# Substitutions in a nanobody against a Spodoptera lipocalin-family protein

The target is a lipocalin/cytosolic fatty-acid binding domain-containing protein from Spodoptera.

Target sequence: MSFLGKEYKFERQENFEEFVKALGLPAEQTQGYLNYNPTLKYSKDGDTYTVTSVTAQGKKEVSFKSGVAFDETVAGVKVNTTYTVDGDTITQIQKSDDGVLTITRTFSGNEMVVTLKTNKWDGVATRYYKA

Starting nanobody, numbered sequentially rather than by an antibody scheme: QVQLVESGGGLVQAGGSLRLSCAASGFTDDDYIMNWFRRAPGKEREFVAAIRLSDDSTFYTDSVQGRFTISRDHAKNTVSLQMNSLRPEDTAVYYCAALPVYKSARIIYWGQGTRVTVSA

Modelled complex:
């Protein structure tokens, strides 16, 4: 898997503000999503993946197995998360009381392209990262 | 997001004492295990002590049992590590970590660390 061990830094985005506003969250939680610009690194040990996320607010490590759901807090919102790893694509599904977010990360060369969709909005947001 | 800020590190003579503090914020309504880990020069990070916030139960690695005490201040949302009878082998960067209890995935929030040096 080509993405393991690389540090992906946020570069730019398209339609992300519209995506976040469509989630219909309170203002504080909306700002949490809009300000979420992590540096991401993925590692693997056996069947266990670890994603390390670094932001201005701190460092978080999450260890997961492909297809196994877990609870977490993202930008102040409690969600149930499943990561599915398939080759150079990671699909993350976040379920909450208010909706479902589908986040697809596609790795190619030193680039990661992230698409974001929700059942609450007909569009697609895109975030671009480079290692 | 959970944020953890350690303080109280410094230089101390062997046999002396230090008190480390970890100021915590951003907790959800989940139960958490608050931990101290340490990393000595050239070594991997190792567990030191833990306290479960729901019931104040504590856990220590063998090498610090009887010398270190982990405690928390409910009013200030602070976890402390009282380190007595310090030895040169206690020299390390000490990290506060917060672990939400019983998830199918391991989630760890880390502080930046505070340096402790114990001189002979």
């Amino acid at each position: 898997m080509s993405f393991l061990g690389k540090e992906y830094k946020f570069e730019r985005q398209e339609n992300f503000e519209e995506f976040v506003k469509a989630l219909g969250l309170p203002a504080e939680q909306t700002q949490g999503y809009l300000n979420y610009n992590p540096t991401l690194k993925y590692s693997k040990d056996g069947d266990t993946y670890t994603v390390t996320s670094v932001t201005a607010q701190g460092k978080k490590e999450v260890s997961f197995k492909s297809g196994v759901a877990f609870d977490e807090t993202v930008a102040g919102v409690k969600v149930n998360t499943t990561y599915t790893v398939d080759g150079d694509t990671i699909t993350q599904i976040q379920k909450s009381d208010d909706g479902v977010l589908t986040i697809t990360r596609t790795f190619s060369g030193n680039e990661m392209v992230v698409t974001l969709k929700t059942n609450k909005w007909d569009g697609v947001a895109t975030r671009y990262y480079k290692a | 997001q959970v944020q953890l800020v350690e303080s109280g590190g410094g230089l101390v003579q062997a046999g002396g004492s230090l008190r480390l503090s970890c100021a915590a914020s951003g907790f959800t309504d989940d139960d958490y295990i608050m931990n101290w880990f340490r990393r000595a020069p050239g070594k991997e990070r190792e567990f030191v002590a833990a306290i479960r916030l729901s019931d104040d139960s504590t856990f220590y690695t063998d090498s610090v049992q009887g010398r270190f005490t982990i405690s928390r201040d409910h009013a200030k949302n602070t976890v402390s590590l009282q380190m007595n009878s310090l030895r040169p082998e206690d020299t390390a960067v000490y990290y506060c970590a917060a672990l939400p209890v019983y998830k199918s995935a391991r989630i760890i929030y880390w502080g930046q660390g505070t340096r402790v040096t114990v001189s002979a």

Every structure here is predicted, and every outcome comes from scoring the modelled interface, not from measurement.

## The CDR loops

Problem: How does the starting nanobody, our first baseline, respond to Ile33Val/Lys103Leu, in CDR1 and CDR3?

Solution: The design scores far below the baseline and is set aside. Neither original residue holds a steady contact with the target, yet the variant cannot be placed reliably against it. The contacts do not explain the drop, and either substitution could be responsible.

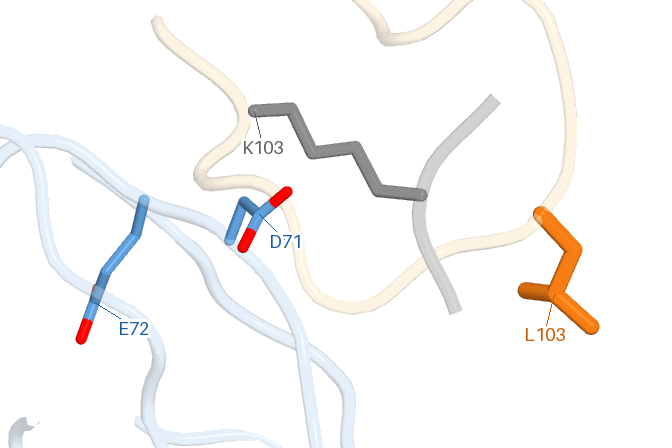
Lys103Leu is laid onto the baseline pose near target Asp71 and Glu72, with the old side chain gray, the new one orange and target residues blue. Each close-up shows one of several predicted models, with close polar atoms joined by dashes; the text follows the consensus of the predictions, so the two can differ.

Problem: What happens when Ala105Met lengthens a side chain in CDR3?

Solution: It scores far below the baseline, so alanine stays. Ala105 rests against target Phe70, whereas methionine leaves the complex without a dependable pose. Both are hydrophobic, which suggests that size is the issue: there may be room for little more than a methyl group.

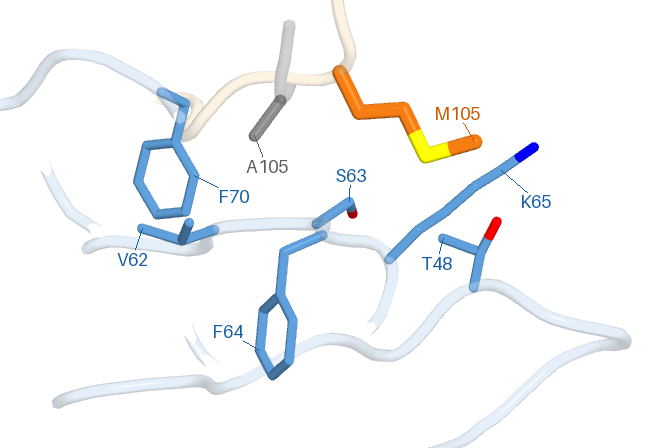
Ala105Met is laid onto the baseline pose among target Thr48, Val62, Ser63, Phe64, Lys65 and Phe70.

Problem: Ser57Ala/Ser104Gly removes a hydroxyl from both CDR2 and CDR3. Where does this design land?

Solution: Scoring far above the baseline, it takes over that role. Binder position 57 has no steady target contact before or after. Ser104 hydrogen-bonds to the backbone of target Ala69, while Gly104 only grazes target Val68, Ala69 and Phe70. Elsewhere, binder Tyr102 gains a hydrogen bond to the backbone of target Thr73, and binder Ile107 loses its packing against target Phe70 and Glu72. Glycine's flexibility may let the loop settle differently, though this pair alone cannot assign the credit.

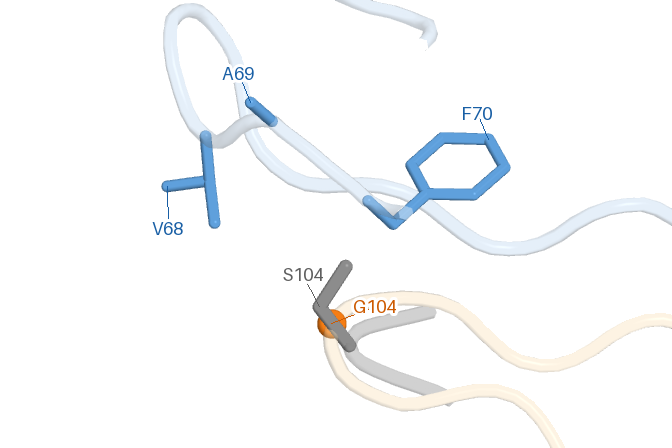
Ser104Gly is shown beside target Val68, Ala69 and Phe70.

Problem: What does Asp30Gly do by taking an acidic side chain out of CDR1?

Solution: This design scores below the baseline, and Asp30 is kept. The aspartate hydrogen-bonds to target Thr73 and forms a salt bridge with target Lys78; glycine makes no lasting contact. Losing that charge pair may be the cost in this baseline, or glycine may loosen CDR1.

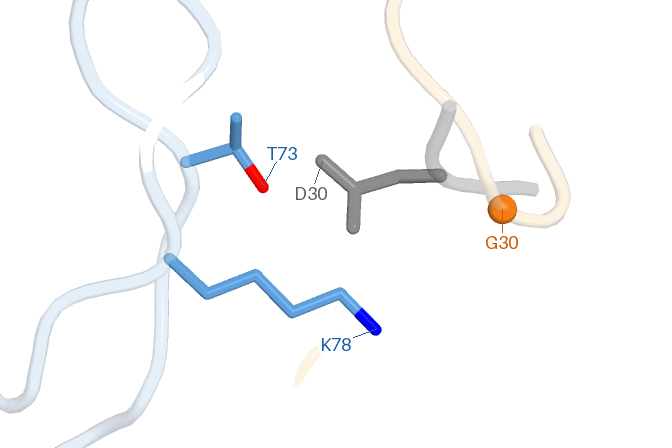
Asp30Gly is shown with target Thr73 and Lys78.

Problem: Ala57Asp/Lys103Leu adds a negative charge to CDR2 and removes a positive one from CDR3. What follows?

Solution: The pair scores far below the baseline and is dropped. Binder Ala57 has no steady contact, and Lys103 only brushes target Ala69, Phe70 and Asp71. The variant has no trustworthy pose. Both designs containing Lys103Leu fall sharply, hinting that lysine suits this acidic stretch of the target, but neither tests it alone.

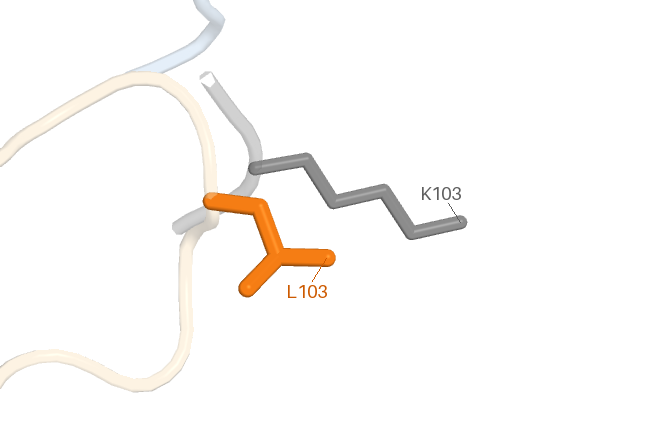
Lys103Leu is laid onto the baseline pose, with no target residue close enough to draw.

## CDR3 along the target strand

Problem: How does Pro100Gln/Tyr109Trp, which alters both ends of CDR3, compare?

Solution: It scores above the baseline, and both substitutions are carried forward. Position 100 has no steady target contact with either residue, and Trp109 lies against target Lys60 as tyrosine does. Binder Tyr102 trades its hydrogen bond to target Thr73 for packing on Phe70. Binder Gly104 gains a backbone-to-backbone hydrogen bond with target Lys65, and binder Ala105 reaches target Phe64. A broader ring may cover the lysine's hydrocarbon stem better, or removing proline may relax the loop; the two effects are not separated.

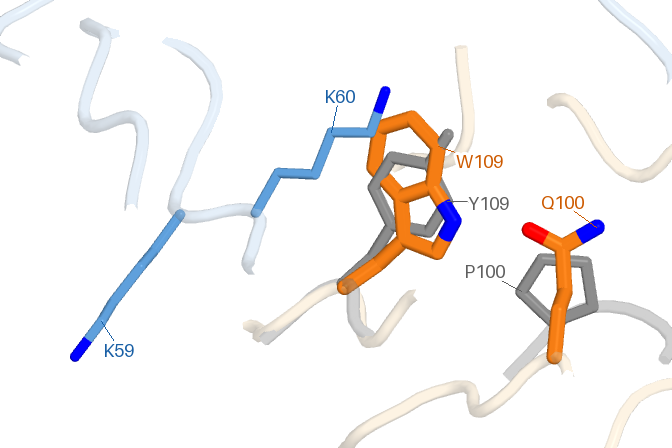
Pro100Gln/Tyr109Trp is shown with target Lys59 and Lys60.

Problem: With those substitutions in place, what comes of Gly104Ser?

Solution: Serine scores below the baseline, so glycine remains. The backbone hydrogen bond with target Lys65 gives way to packing against target Val68. This isolates position 104, and suggests that glycine allows a backbone shape less accessible to serine.

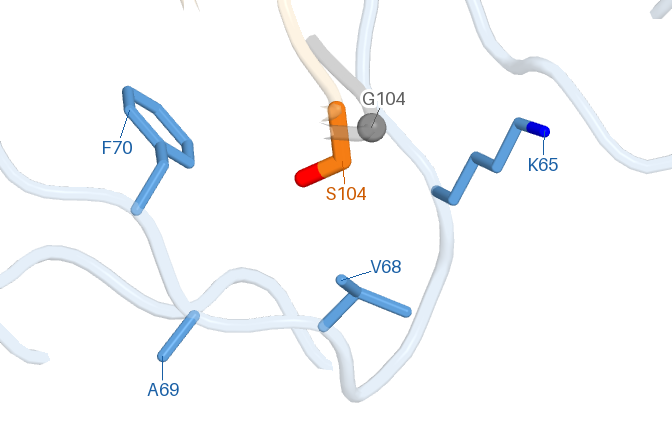
Gly104Ser is shown beside target Lys65, Val68, Ala69 and Phe70.

Problem: Where does Arg106Leu/Trp109Tyr, with both substitutions in CDR3, stand?

Solution: It scores far below the baseline and goes no further. Arg106 pairs backbone to backbone with target Ser63 and packs against it, while Trp109 covers target Lys60. No convincing complex emerges for the variant. Earlier baselines find a pose with Tyr109, so suspicion falls on losing the arginine, although that change is not isolated.

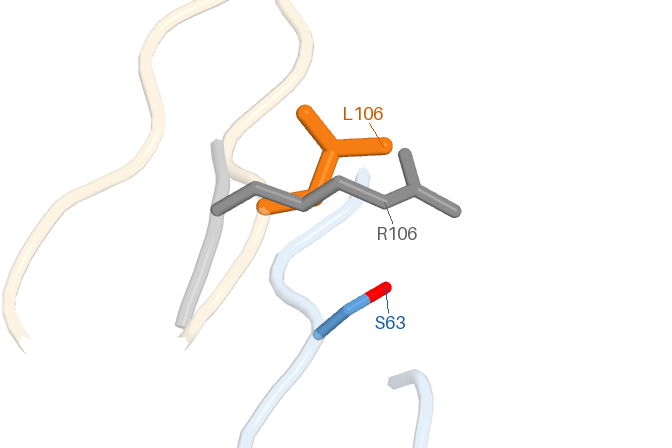
Arg106Leu is laid onto the baseline pose beside target Ser63.

## CDR1 and the loop around target Phe70

Problem: What is the effect of Asp30Ser/Tyr102Phe, which removes a CDR1 charge and a CDR3 hydroxyl?

Solution: The design scores about level with the baseline, which stays. Phe102 packs against target Phe70, Asp71 and Glu72 just as tyrosine does. Ser30 loses the aspartate's hydrogen bond to target Thr73. In this baseline Asp30 already lacks the salt bridge to target Lys78, which may be why replacing it seems to matter less here.

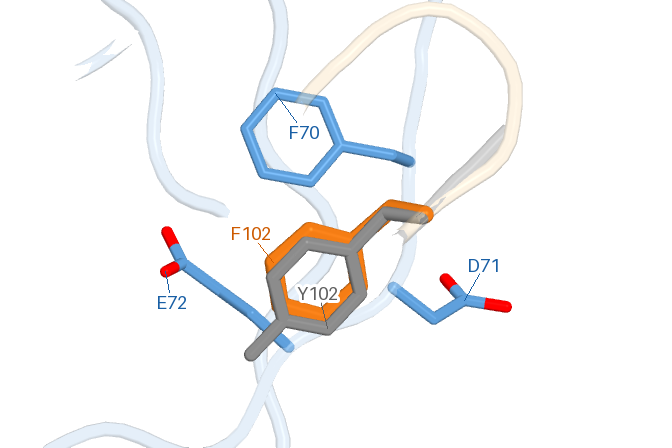
Tyr102Phe is shown against target Phe70, Asp71 and Glu72.

Problem: Gly104Ser/Ile107Val enlarges one CDR3 residue and trims another. How does the combination fare?

Solution: It scores below the baseline and is not kept. Ser104 again sits against target Val68 in place of the backbone bond to target Lys65. Val107 preserves isoleucine's packing on target Lys60 and Val62. Serine alone gives a similar outcome, so valine shows no clear effect of its own.

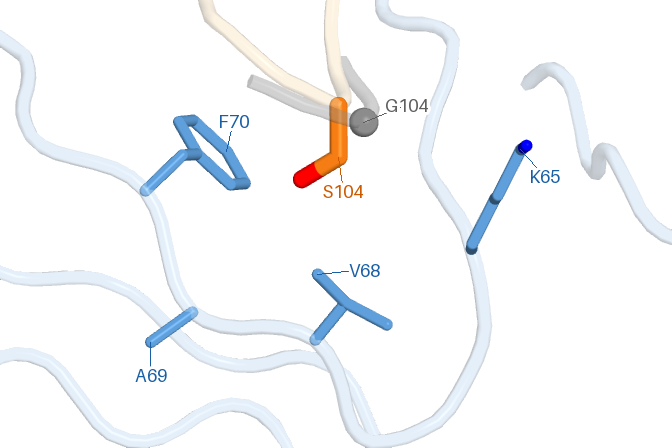
Gly104Ser is drawn with target Lys65, Val68, Ala69 and Phe70.

Problem: What should we expect from Ala105Leu/Trp109Tyr in CDR3?

Solution: The baseline holds, as this design scores far below it. Ala105 tucks against target Phe64 and Phe70, and Trp109 against target Lys60, but the variant's placement is uncertain. Together with Ala105Met, this points to a tight space at position 105, though Trp109Tyr may contribute.

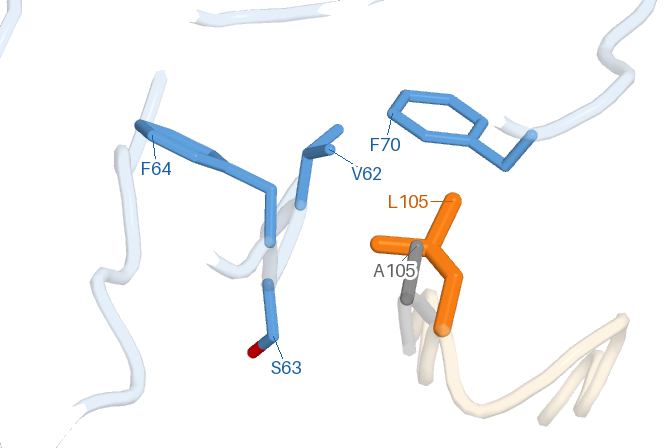
Ala105Leu is shown among target Val62, Ser63, Phe64 and Phe70.

## The flanks of the interface

Problem: How does Thr28Asn/Trp109Glu, with an amide in CDR1 and an acid in CDR3, perform?

Solution: It scores far below the baseline and is discarded. Thr28 packs against target Thr73 and Trp109 against target Lys60; with both replaced, no reliable pose appears. Glutamate could in principle pair with lysine, but it offers much less packing surface than tryptophan. Either substitution may account for the fall.

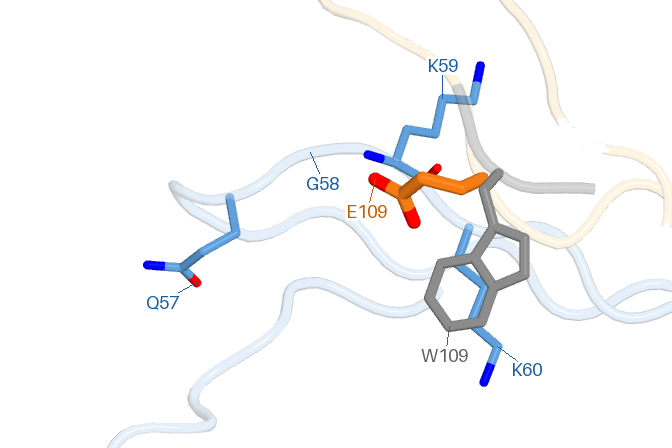
Trp109Glu is laid onto the baseline pose near target Gln57, Gly58, Lys59 and Lys60.

Problem: What about Ile108Arg/Trp109Tyr, at neighboring positions near the end of CDR3?

Solution: This pair scores below the baseline, so neither is adopted. Arg108 keeps the backbone hydrogen bond with target Glu61 but loses isoleucine's packing on it, and forms no salt bridge despite the opposite charges. Tyr109 still meets target Lys60. The lost packing, the smaller ring or both could explain the result.

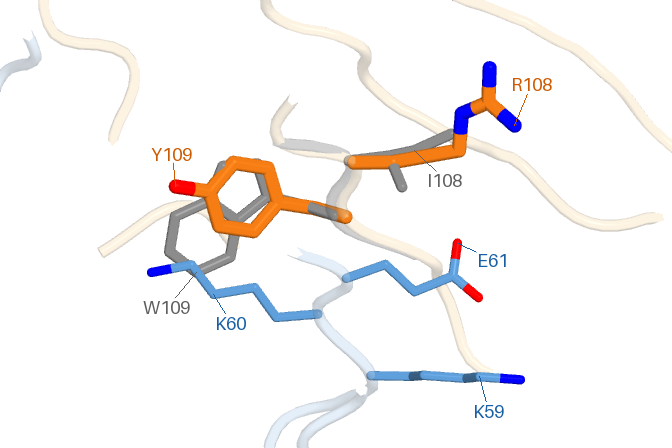
Ile108Arg/Trp109Tyr is shown along target Lys59, Lys60 and Glu61.

Problem: What does the CDR3 substitution Tyr102Phe do by itself?

Solution: It scores about the same as the baseline, and tyrosine is retained. Either ring lies against target Phe70, Asp71 and Glu72, so the hydroxyl appears dispensable here. This also implies that Asp30Ser is close to neutral in the earlier pairing.

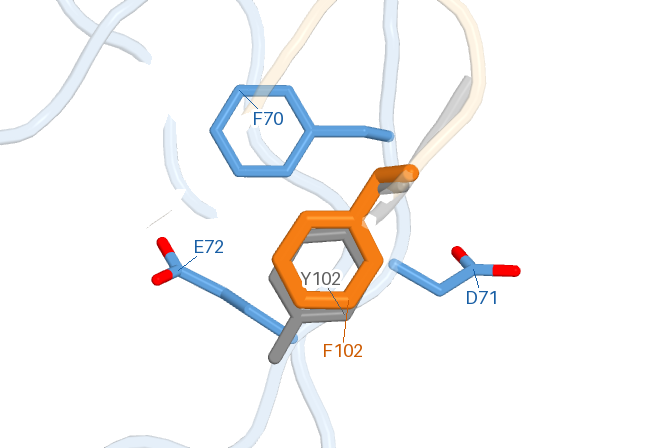
Tyr102Phe is drawn beside target Phe70, Asp71 and Glu72.

Problem: Ile108His/Trp109Asp makes the end of CDR3 more polar. Where does that place it?

Solution: The design scores below the baseline, which is unchanged. His108 holds the backbone bond to target Glu61 without isoleucine's packing, and Asp109 still packs against target Lys60. Binder framework residue Arg45 gains a salt bridge with target Glu61, which apparently does not make up for the lost hydrophobic surface.

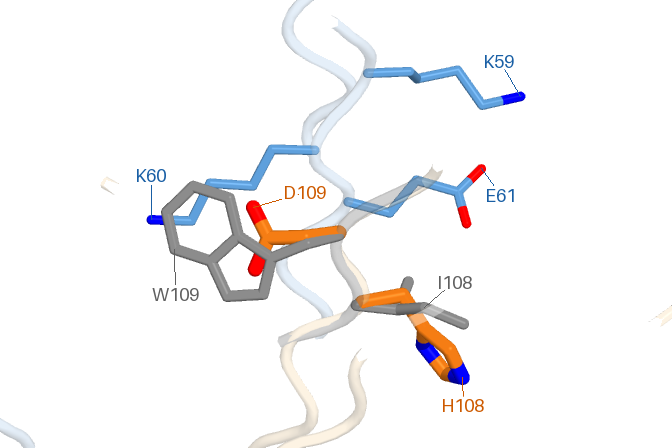
Ile108His/Trp109Asp is shown with target Lys59, Lys60 and Glu61.

Problem: What happens when Tyr102Arg exchanges a CDR3 ring for a long, positively charged side chain?

Solution: Arginine scores above the baseline, and this design replaces it. Where tyrosine packs against target Phe70, Asp71 and Glu72, Arg102 keeps the Phe70 contact and hydrogen-bonds to the Asp71 backbone. Binder Gln3 gains packing on target Gln57, while binder Ala105 and Ile107 lose theirs on target Phe64 and Lys60, respectively. Arginine plausibly suits the site because its stem packs while its tip donates a hydrogen bond. The acidic surroundings may help, though no salt bridge appears.

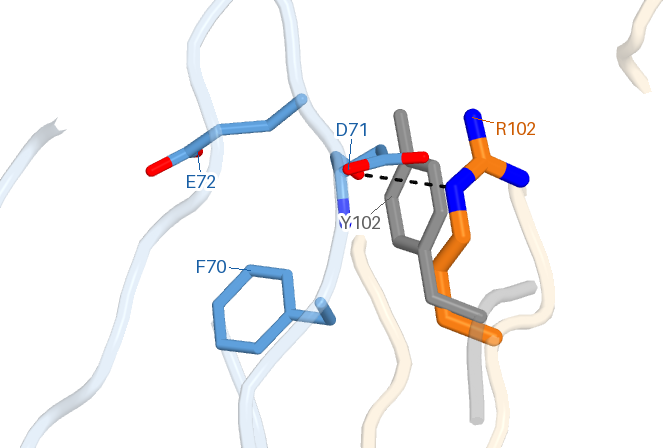
Tyr102Arg is shown with target Phe70, Asp71 and Glu72.

## The whole interface

The best design carries Ser57Ala/Pro100Gln/Tyr102Arg/Ser104Gly/Tyr109Trp. It scores far above the starting nanobody, and its interface is predicted with confidence.

Its sequence: QVQLVESGGGLVQAGGSLRLSCAASGFTDDDYIMNWFRRAPGKEREFVAAIRLSDDATFYTDSVQGRFTISRDHAKNTVSLQMNSLRPEDTAVYYCAALQVRKGARIIWWGQGTRVTVSA

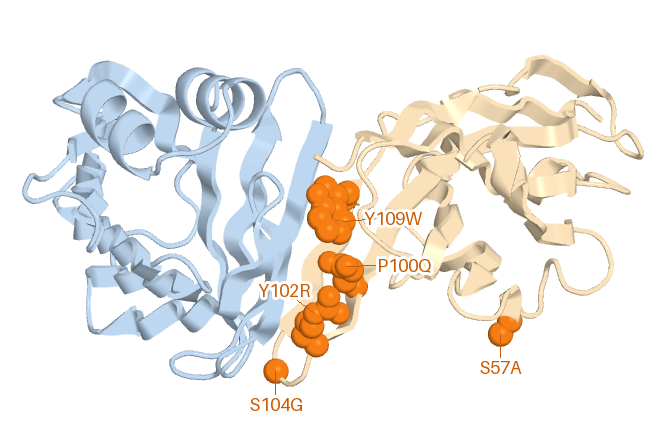
The whole final complex shows the target in pale blue and the binder in pale orange, with side chains that differ from the start as orange spheres.

The predictions favor a binder that runs alongside the target's strand. Binder Gly104, Arg106, Ile108 and framework Trp110 make backbone hydrogen bonds with target Lys65, Ser63, Glu61 and Lys59, respectively. Between them, binder Ala105, Ile107 and Trp109 pack on target Phe70, Val62 and Lys60.

Single substitutions give the clearest predicted preferences in the binder: arginine at 102, glycine at 104 and a small residue, alanine, at 105. Paired substitutions more tentatively support lysine at 103, arginine at 106, isoleucine at 108, and tryptophan at 109 together with glutamine at 100. The predictions disfavor bulk at 105, serine at 104, glycine at 30 when the aspartate reaches target Lys78, and designs that trade hydrophobic packing at 108 and 109 for charges that merely look complementary.